How can a nanobody grip a surface where greasy side chains lie among charged groups and exposed backbone? This site on a ParB/Sulfiredoxin domain-containing protein from unclassified Mesotoga poses that problem: covering hydrophobic surface generally pays, but polar groups stripped of water need new partners.

Target sequence: MSERFKVRIEDLQPSQLYISKEKLRAIRKKETLKSVPVPVIDLDGKFVMADGHTRAIAAIIEGYDSIFIEITDEKLDLEEYKECVKWCVEEGVFTPYDLVERIINHDDYEVLWYERCERLHEELKLKRSSM

Starting nanobody: EVQLLESGGGEVQPGGSLRLSCAASGFLSGIRLMSWYRQAPGKQREWVSTILSTGLILYAESVKGRFTISRDNAKNTLYLQMSSLRAEDTAVYYCAAFQVRKREGGPQEREITRYWGQGTLVTVKP

Modelled complex:
Amino acid sequence: MSERFKVRIEDLQPSQLYISKEKLRAIRKKETLKSVPVPVIDLDGKFVMADGHTRAIAAIIEGYDSIFIEITDEKLDLEEYKECVKWCVEEGVFTPYDLVERIINHDDYEVLWYERCERLHEELKLKRSSM
Amino acid sequence: EVQLLESGGGEVQPGGSLRLSCAASGFLSGIRLMSWYRQAPGKQREWVSTILSTGLILYAESVKGRFTISRDNAKNTLYLQMSSLRAEDTAVYYCAAFQVRKREGGPQEREITRYWGQGTLVTVKP
């Protein structure tokens, strides 16, 4: 069961530290931005973005203050998302607007974000196997 | 508070050029991006181009290759150089800025404000 909501972009907590410049340039149509709601999770009373960070930045650039979201029913690794949010808060990323200055080329995005996520994934896997 | 004042609109022949200016004044700290939008009669306002505080530049597909956005930081002025103008470029052009400021009350307290100019009319003659 999912219901879409219109929320202010400033009320969303990112779970990513970077935006790929190339992905942002590839997003070209407003209808695509509006047709797929941004999936969020309710994490300790805050709507955390599970995906759709690039869409949110494109919406900001094109003059929107609000976007549609849906609360995801998917079983997600909440410990992983909590750690990603912790990284965002530590680096001053509290809203998607804070990602405007974190748009980087795709090669750097893969190293700085994907590789970091892979390290977290392996750390959690190791932690869980030692219990 | 931020004030935006556009200028440079006017009438031009098809294929002609115009340069729009947007002078920004007031408290300019925290501006994260500046943009041009346009609104033709009877149509919704559409995004034209953006320059981010990092220098990244983006264009709408309809103007790519014909329009150039730029910024003079010493004058706090945004420009739009328009070339190869067509009838469909006729519109009121608006300058906009997004500002993010920290408020007292903690590092996560944000004040996010969008500012608009009053617009400048560009008419491309048939």

All structures and outcomes here come from computation, not from experiment. Each step is compared with the reference, the best design up to that point. Residues are numbered sequentially along each chain, not by an antibody scheme.

## Step 1: positions 52 and 56

What happens in CDR2 with threonine in place of Leu52 and phenylalanine in place of Leu56?

Result: The design is predicted to bind more tightly and becomes the reference. Leu56 touches the target's Lys21 and Ile103, while the larger ring also reaches Leu24, Arg25 and Ile61. Thr52 rests on target Val100, which Leu52 only grazes, though binder Tyr37 loses a hydrogen bond to the Ile61 backbone. The ring's wider coverage plausibly helps, but neither mutation can be credited alone.

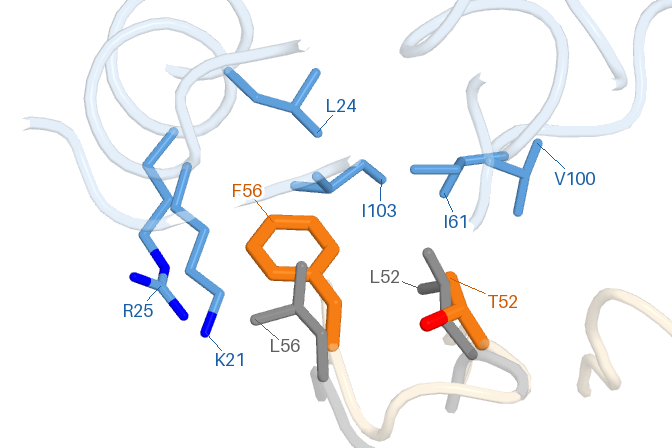
Phenylalanine in place of Leu56 and threonine in place of Leu52, old side chains gray and new ones orange, with target Lys21, Leu24, Arg25, Ile61, Val100 and Ile103 in blue. Each close-up shows one of several predicted models, with close polar atoms joined by dashes; the description keeps to bonds found in a majority of the models.

## Step 2: position 106

What does asparagine in place of Gly106 do in CDR3?

Result: The calculation strongly favors it, and it is carried forward. Neither residue holds a lasting contact with the target, although binder Val100 now meets target Tyr97. Replacing a flexible glycine may steady the loop, but the contacts do not explain so large a gain.

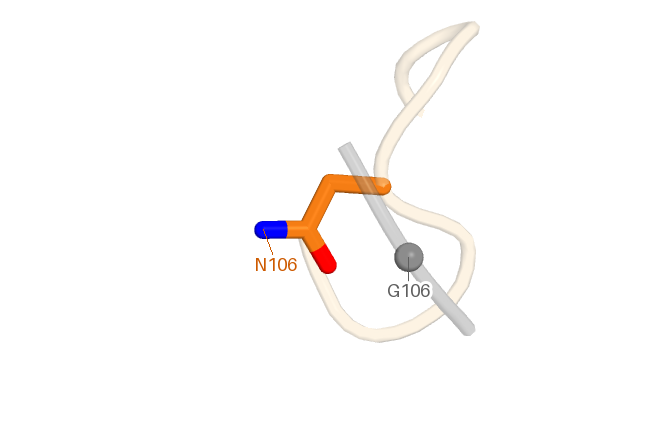
Asparagine in place of Gly106, with no target residue near enough to draw.

## Step 3: position 56

How does the binder fare with histidine in place of Phe56?

Result: It is far less likely to bind, by the model, so phenylalanine stays. Phe56 lies against the target's Leu24, Ile61 and Ile103, along with Lys21 and Arg25. The variant cannot be placed reliably on the target, leaving its contacts unknown. A smaller, more polar ring presumably suits this largely hydrophobic patch poorly.

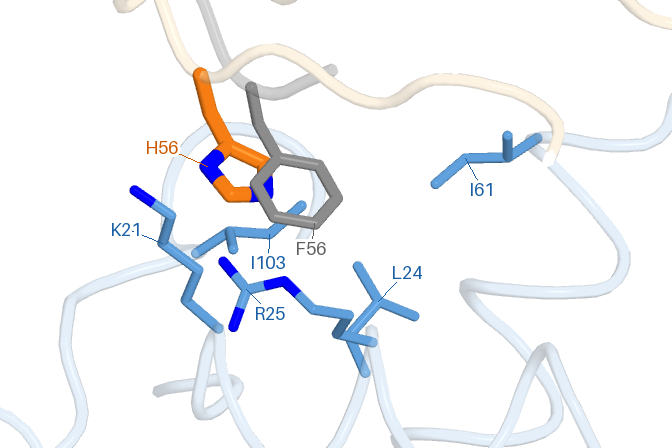
Histidine in place of Phe56, with target Lys21, Leu24, Arg25, Ile61 and Ile103.

## Step 4: position 98

What comes of tryptophan in place of Phe98 in CDR3?

Result: Predicted binding is about the same, and the reference stands. The larger ring keeps the contact with target Tyr97 and adds Gly63. Binder Leu33 also reaches target Val100, and binder Tyr37 gains a hydrogen bond to the Gly63 backbone, yet these additions bring no clear advantage.

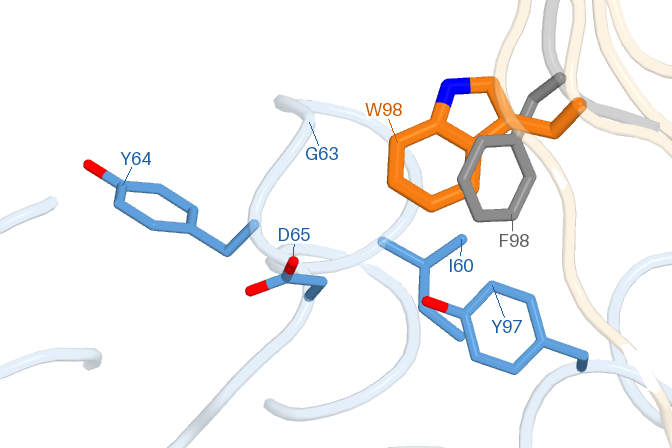
Tryptophan in place of Phe98, near target Ile60, Gly63, Tyr64, Asp65 and Tyr97.

## Step 5: position 56

What if the binder carries aspartate in place of Phe56?

Result: It is predicted to bind much more weakly and is set aside. Aspartate forms a salt bridge with target Lys21 but gives up the ring's packing across the patch, and new contacts from binder Leu33 and Tyr37 do not compensate. Together with histidine, this suggests that the position needs hydrophobic bulk more than a complementary charge.

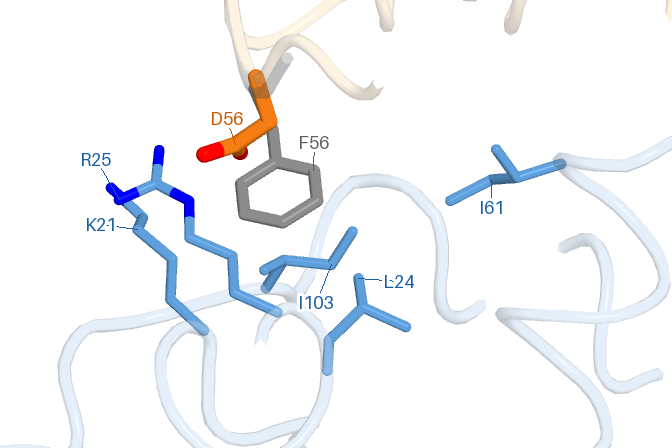
Aspartate in place of Phe56, with target Lys21, Leu24, Arg25, Ile61 and Ile103.

## Step 6: position 98

How does leucine in place of Phe98 affect the binder?

Result: The model makes it more likely to bind, and it becomes the reference. Leucine lies against target Tyr97, as phenylalanine does. Elsewhere, binder Arg32 reaches target Val100, and binder Tyr37 meets target Glu62 and hydrogen-bonds to the Gly63 backbone, while binder Arg114 loses its bond there. A smaller side chain may let its neighbors settle, though the neutral tryptophan result argues against a simple size rule.

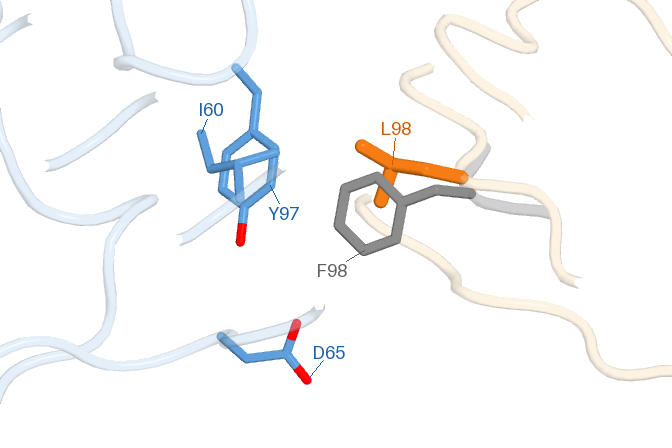
Leucine in place of Phe98, beside target Ile60, Asp65 and Tyr97.

## Step 7: position 112

What is the effect of aspartate in place of Ile112 in CDR3?

Result: The mutation is disfavored by the calculation and dropped. Isoleucine sits against the target's Glu10 and Tyr97. Aspartate still touches Tyr97 but brings a negative charge close to Glu10. Binder Arg110 also loses its hydrogen bond to the target's Gly92 backbone and its packing with Phe94 and Asp98, so repulsion may be unsettling the loop.

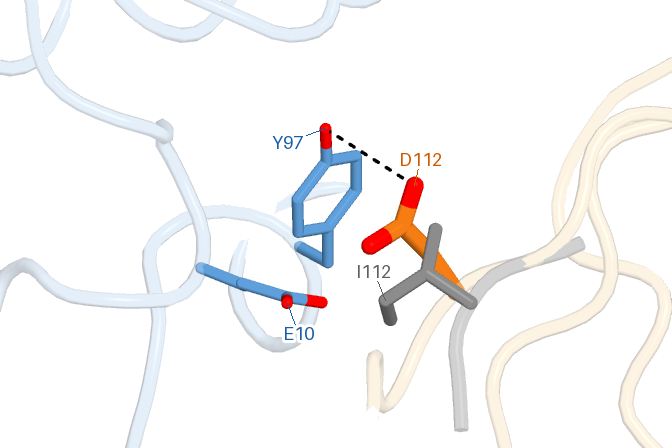
Aspartate in place of Ile112, beside target Glu10 and Tyr97.

## Step 8: positions 35 and 50

What follows from arginine in place of Ser35 in CDR1, with methionine in place of Thr50 in CDR2?

Result: The pair is predicted to bind more weakly and is not kept. Ser35 only brushes target Ile61, whereas arginine hydrogen-bonds to the backbone of Ile60 and Ile61. Methionine still touches Ile61 but lacks threonine's bond to its backbone. Binder Tyr37 and Arg114 lose bonds to the target backbone too. The longer side chains may disrupt more than they add, but their separate effects are unknown.

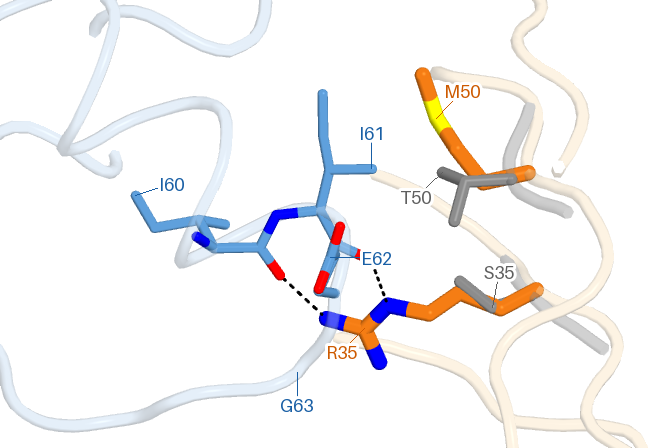
Arginine in place of Ser35 and methionine in place of Thr50, along target Ile60 to Gly63.

## Step 9: positions 58 and 108

What about glutamate in place of Leu58 in CDR2, with asparagine in place of Gln108 in CDR3?

Result: The calculation has no clear preference, so the reference remains. Leu58 touches the target's Arg28 and Ile61, and glutamate trades the Ile61 contact for a salt bridge with Arg28. Either amide at 108 meets target Phe94. The backbone of binder Tyr59 also bonds to Arg28, but binder Lys64 brings a like charge near it, and binder Leu33 and Tyr37 lose contacts. Gains and losses may cancel.

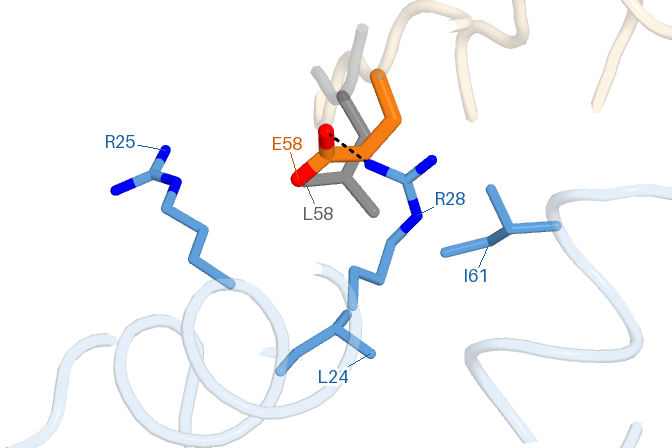
Glutamate in place of Leu58, with target Leu24, Arg25, Arg28 and Ile61.

## Step 10: positions 32 and 108

How does lysine in place of Arg32 in CDR1 combine with asparagine in place of Gln108?

Result: The design is about as likely to bind, by the model, and neither mutation is adopted. Lysine reproduces arginine's packing against target Val100 and Glu101 and its salt bridge with Glu101. The shorter amide again reaches target Phe94.

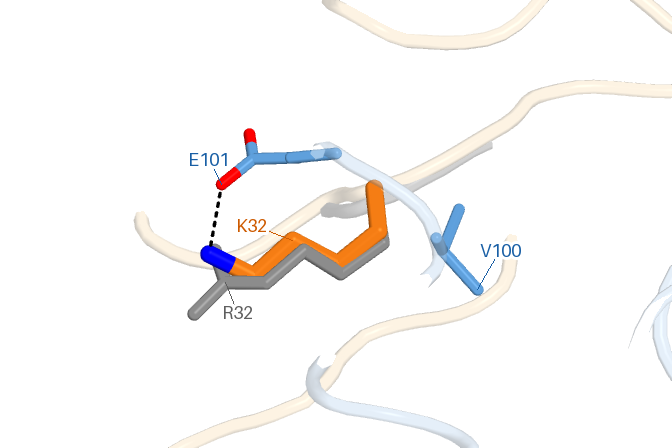
Lysine in place of Arg32, beside target Val100 and Glu101.

## Step 11: position 32

What does lysine in place of the binder's Arg32 do alone?

Result: Predicted binding is essentially unchanged, and arginine stays. The same contacts with target Val100 and Glu101 persist, salt bridge included, so either positive side chain appears to serve. Comparison with step 10 suggests that asparagine at 108 is neutral too.

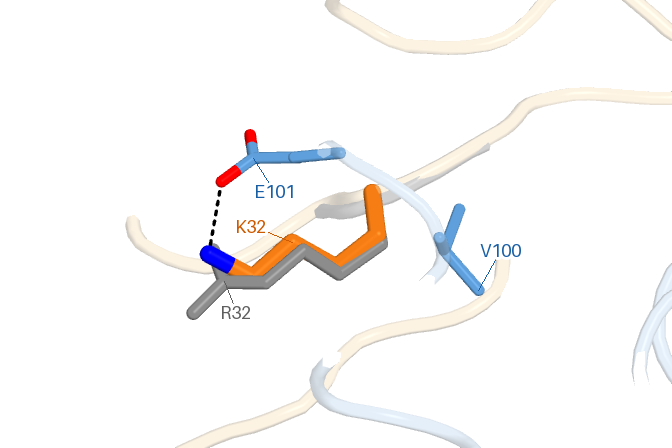
Lysine in place of Arg32 as a single mutation, with target Val100 and Glu101.

## Step 12: position 100

What happens with leucine in place of Val100 in the binder's CDR3?

Result: The calculation rates the two about equally, and valine is retained. Leucine keeps the contact with target Tyr97 and extends to Asp98. Extra hydrocarbon beside a charged residue probably offers little reward.

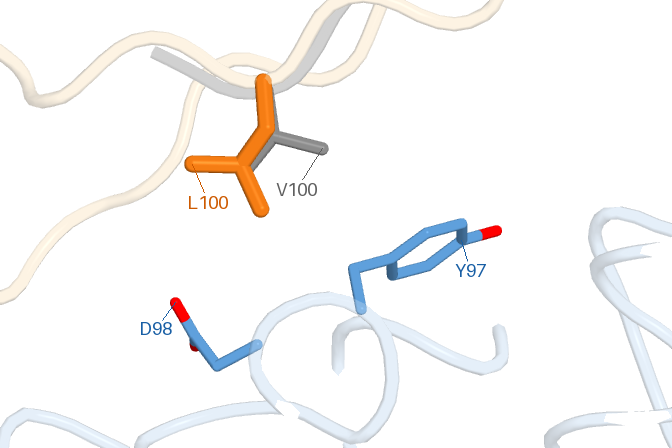
Leucine in place of binder Val100, near target Tyr97 and Asp98.

## Step 13: positions 54 and 107

How do tryptophan in place of Thr54 in CDR2 and leucine in place of Pro107 in CDR3 fare together?

Result: By the model, the design is less likely to bind, and both are discarded. Tryptophan, like threonine, touches target Glu101, and position 107 only skims target Phe94 either way. However, binder Ser53 loses its hydrogen bond to Glu101, binder Arg32 its packing there, and binder Thr52 its contact with target Val100. The bulky ring may crowd this area, though losing proline's rigidity could also matter.

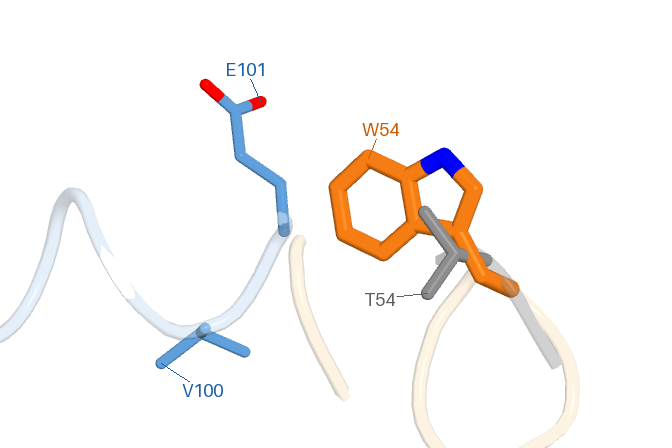
Tryptophan in place of Thr54, beside target Val100 and Glu101.

## Step 14: position 114

What does methionine in place of Arg114 do in CDR3?

Result: It is predicted to bind about as tightly, leaving the reference unchanged. Arginine hydrogen-bonds to the target backbone at Ile60 and Tyr64, lies against Gly63 and forms a salt bridge with Asp65. Methionine merely grazes Gly63. The contacts do not explain why losing so much costs so little.

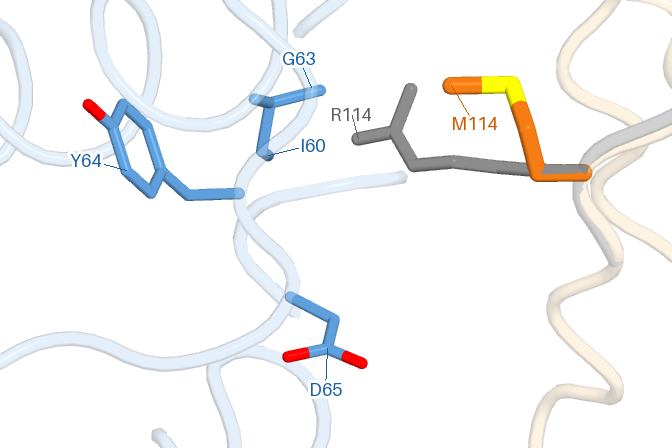
Methionine in place of Arg114, with target Ile60, Gly63, Tyr64 and Asp65.

## Step 15: position 114

And what of leucine in place of the binder's Arg114?

Result: It is neither favored nor disfavored by the calculation, and is not taken up. Leucine likewise gives up arginine's polar bonds and scarcely reaches target Gly63. Perhaps those bonds only just repay the cost of pulling arginine out of water.

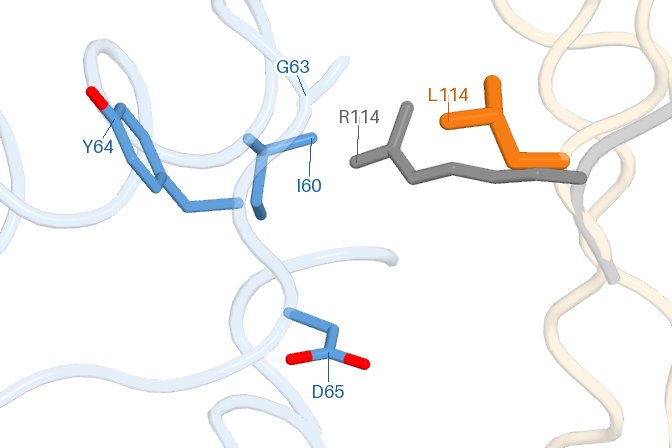
Leucine in place of Arg114, with target Ile60, Gly63, Tyr64 and Asp65.

## Step 16: positions 52 and 114

What if the binder has valine in place of Thr52 and histidine in place of Arg114?

Result: Predicted binding stays about level, and the reference holds. Valine, similar in shape to threonine, also rests on target Val100, hinting that the hydroxyl is dispensable. Histidine replaces arginine's bonds with only glancing contact at target Gly63 and Asp65.

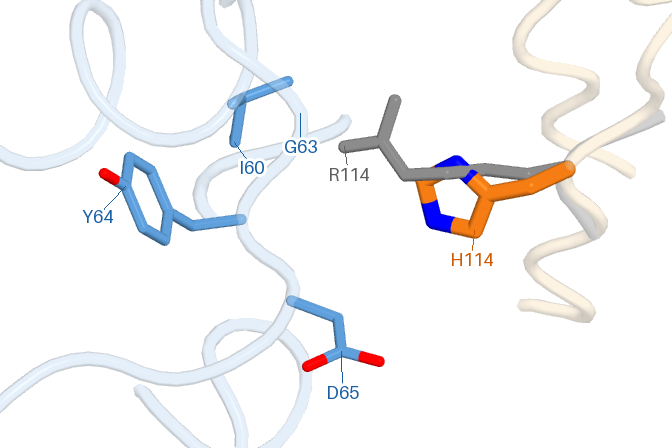
Histidine in place of Arg114, with target Ile60, Gly63, Tyr64 and Asp65.

## Which design ranks highest?

The reference from step 6 is the overall best, predicted to bind far more tightly than the start. It carries threonine in place of Leu52, phenylalanine in place of Leu56, leucine in place of Phe98 and asparagine in place of Gly106.

Final sequence: EVQLLESGGGEVQPGGSLRLSCAASGFLSGIRLMSWYRQAPGKQREWVSTITSTGFILYAESVKGRFTISRDNAKNTLYLQMSSLRAEDTAVYYCAALQVRKREGNPQEREITRYWGQGTLVTVKP

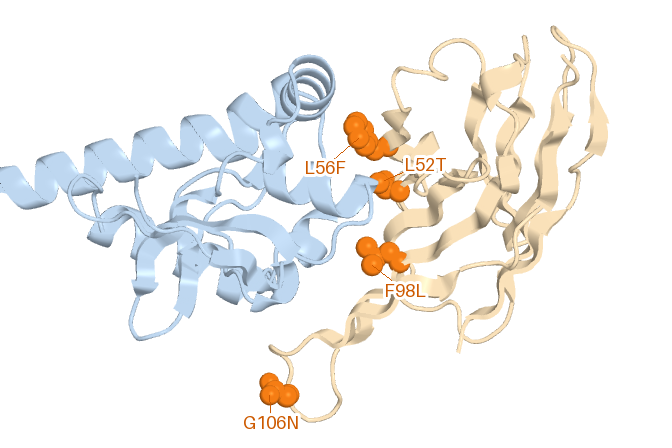
The final complex, target pale blue and binder pale orange, with side chains that differ from the start as orange spheres.

## What does this target want from a binder?

The predictions favor a hydrophobic ring at binder position 56, covering the target's Leu24, Ile61 and Ile103. Around target Tyr97 they favor nonpolar binder side chains: leucine at 98, isoleucine at 112, and valine or leucine at 100. Asparagine at 106 is strongly preferred to glycine despite lacking a steady contact.

Near target Val100 and Glu101, the favored design has a positive residue at 32 and compact side chains at 52 to 54. Its Tyr37, Trp47 and Thr50 hydrogen-bond to the target backbone at Ile61 and Gly63, and its Arg110 pairs with target Asp98. Position 108 accepts either amide, and 114 tolerates several replacements despite arginine's many contacts.

The calculation disfavors polar or acidic residues at 56 and a negative charge at 112, beside target Glu10. Less certainly, because those mutations come in pairs, it disfavors added bulk at 35 and 50, or at 54 and 107.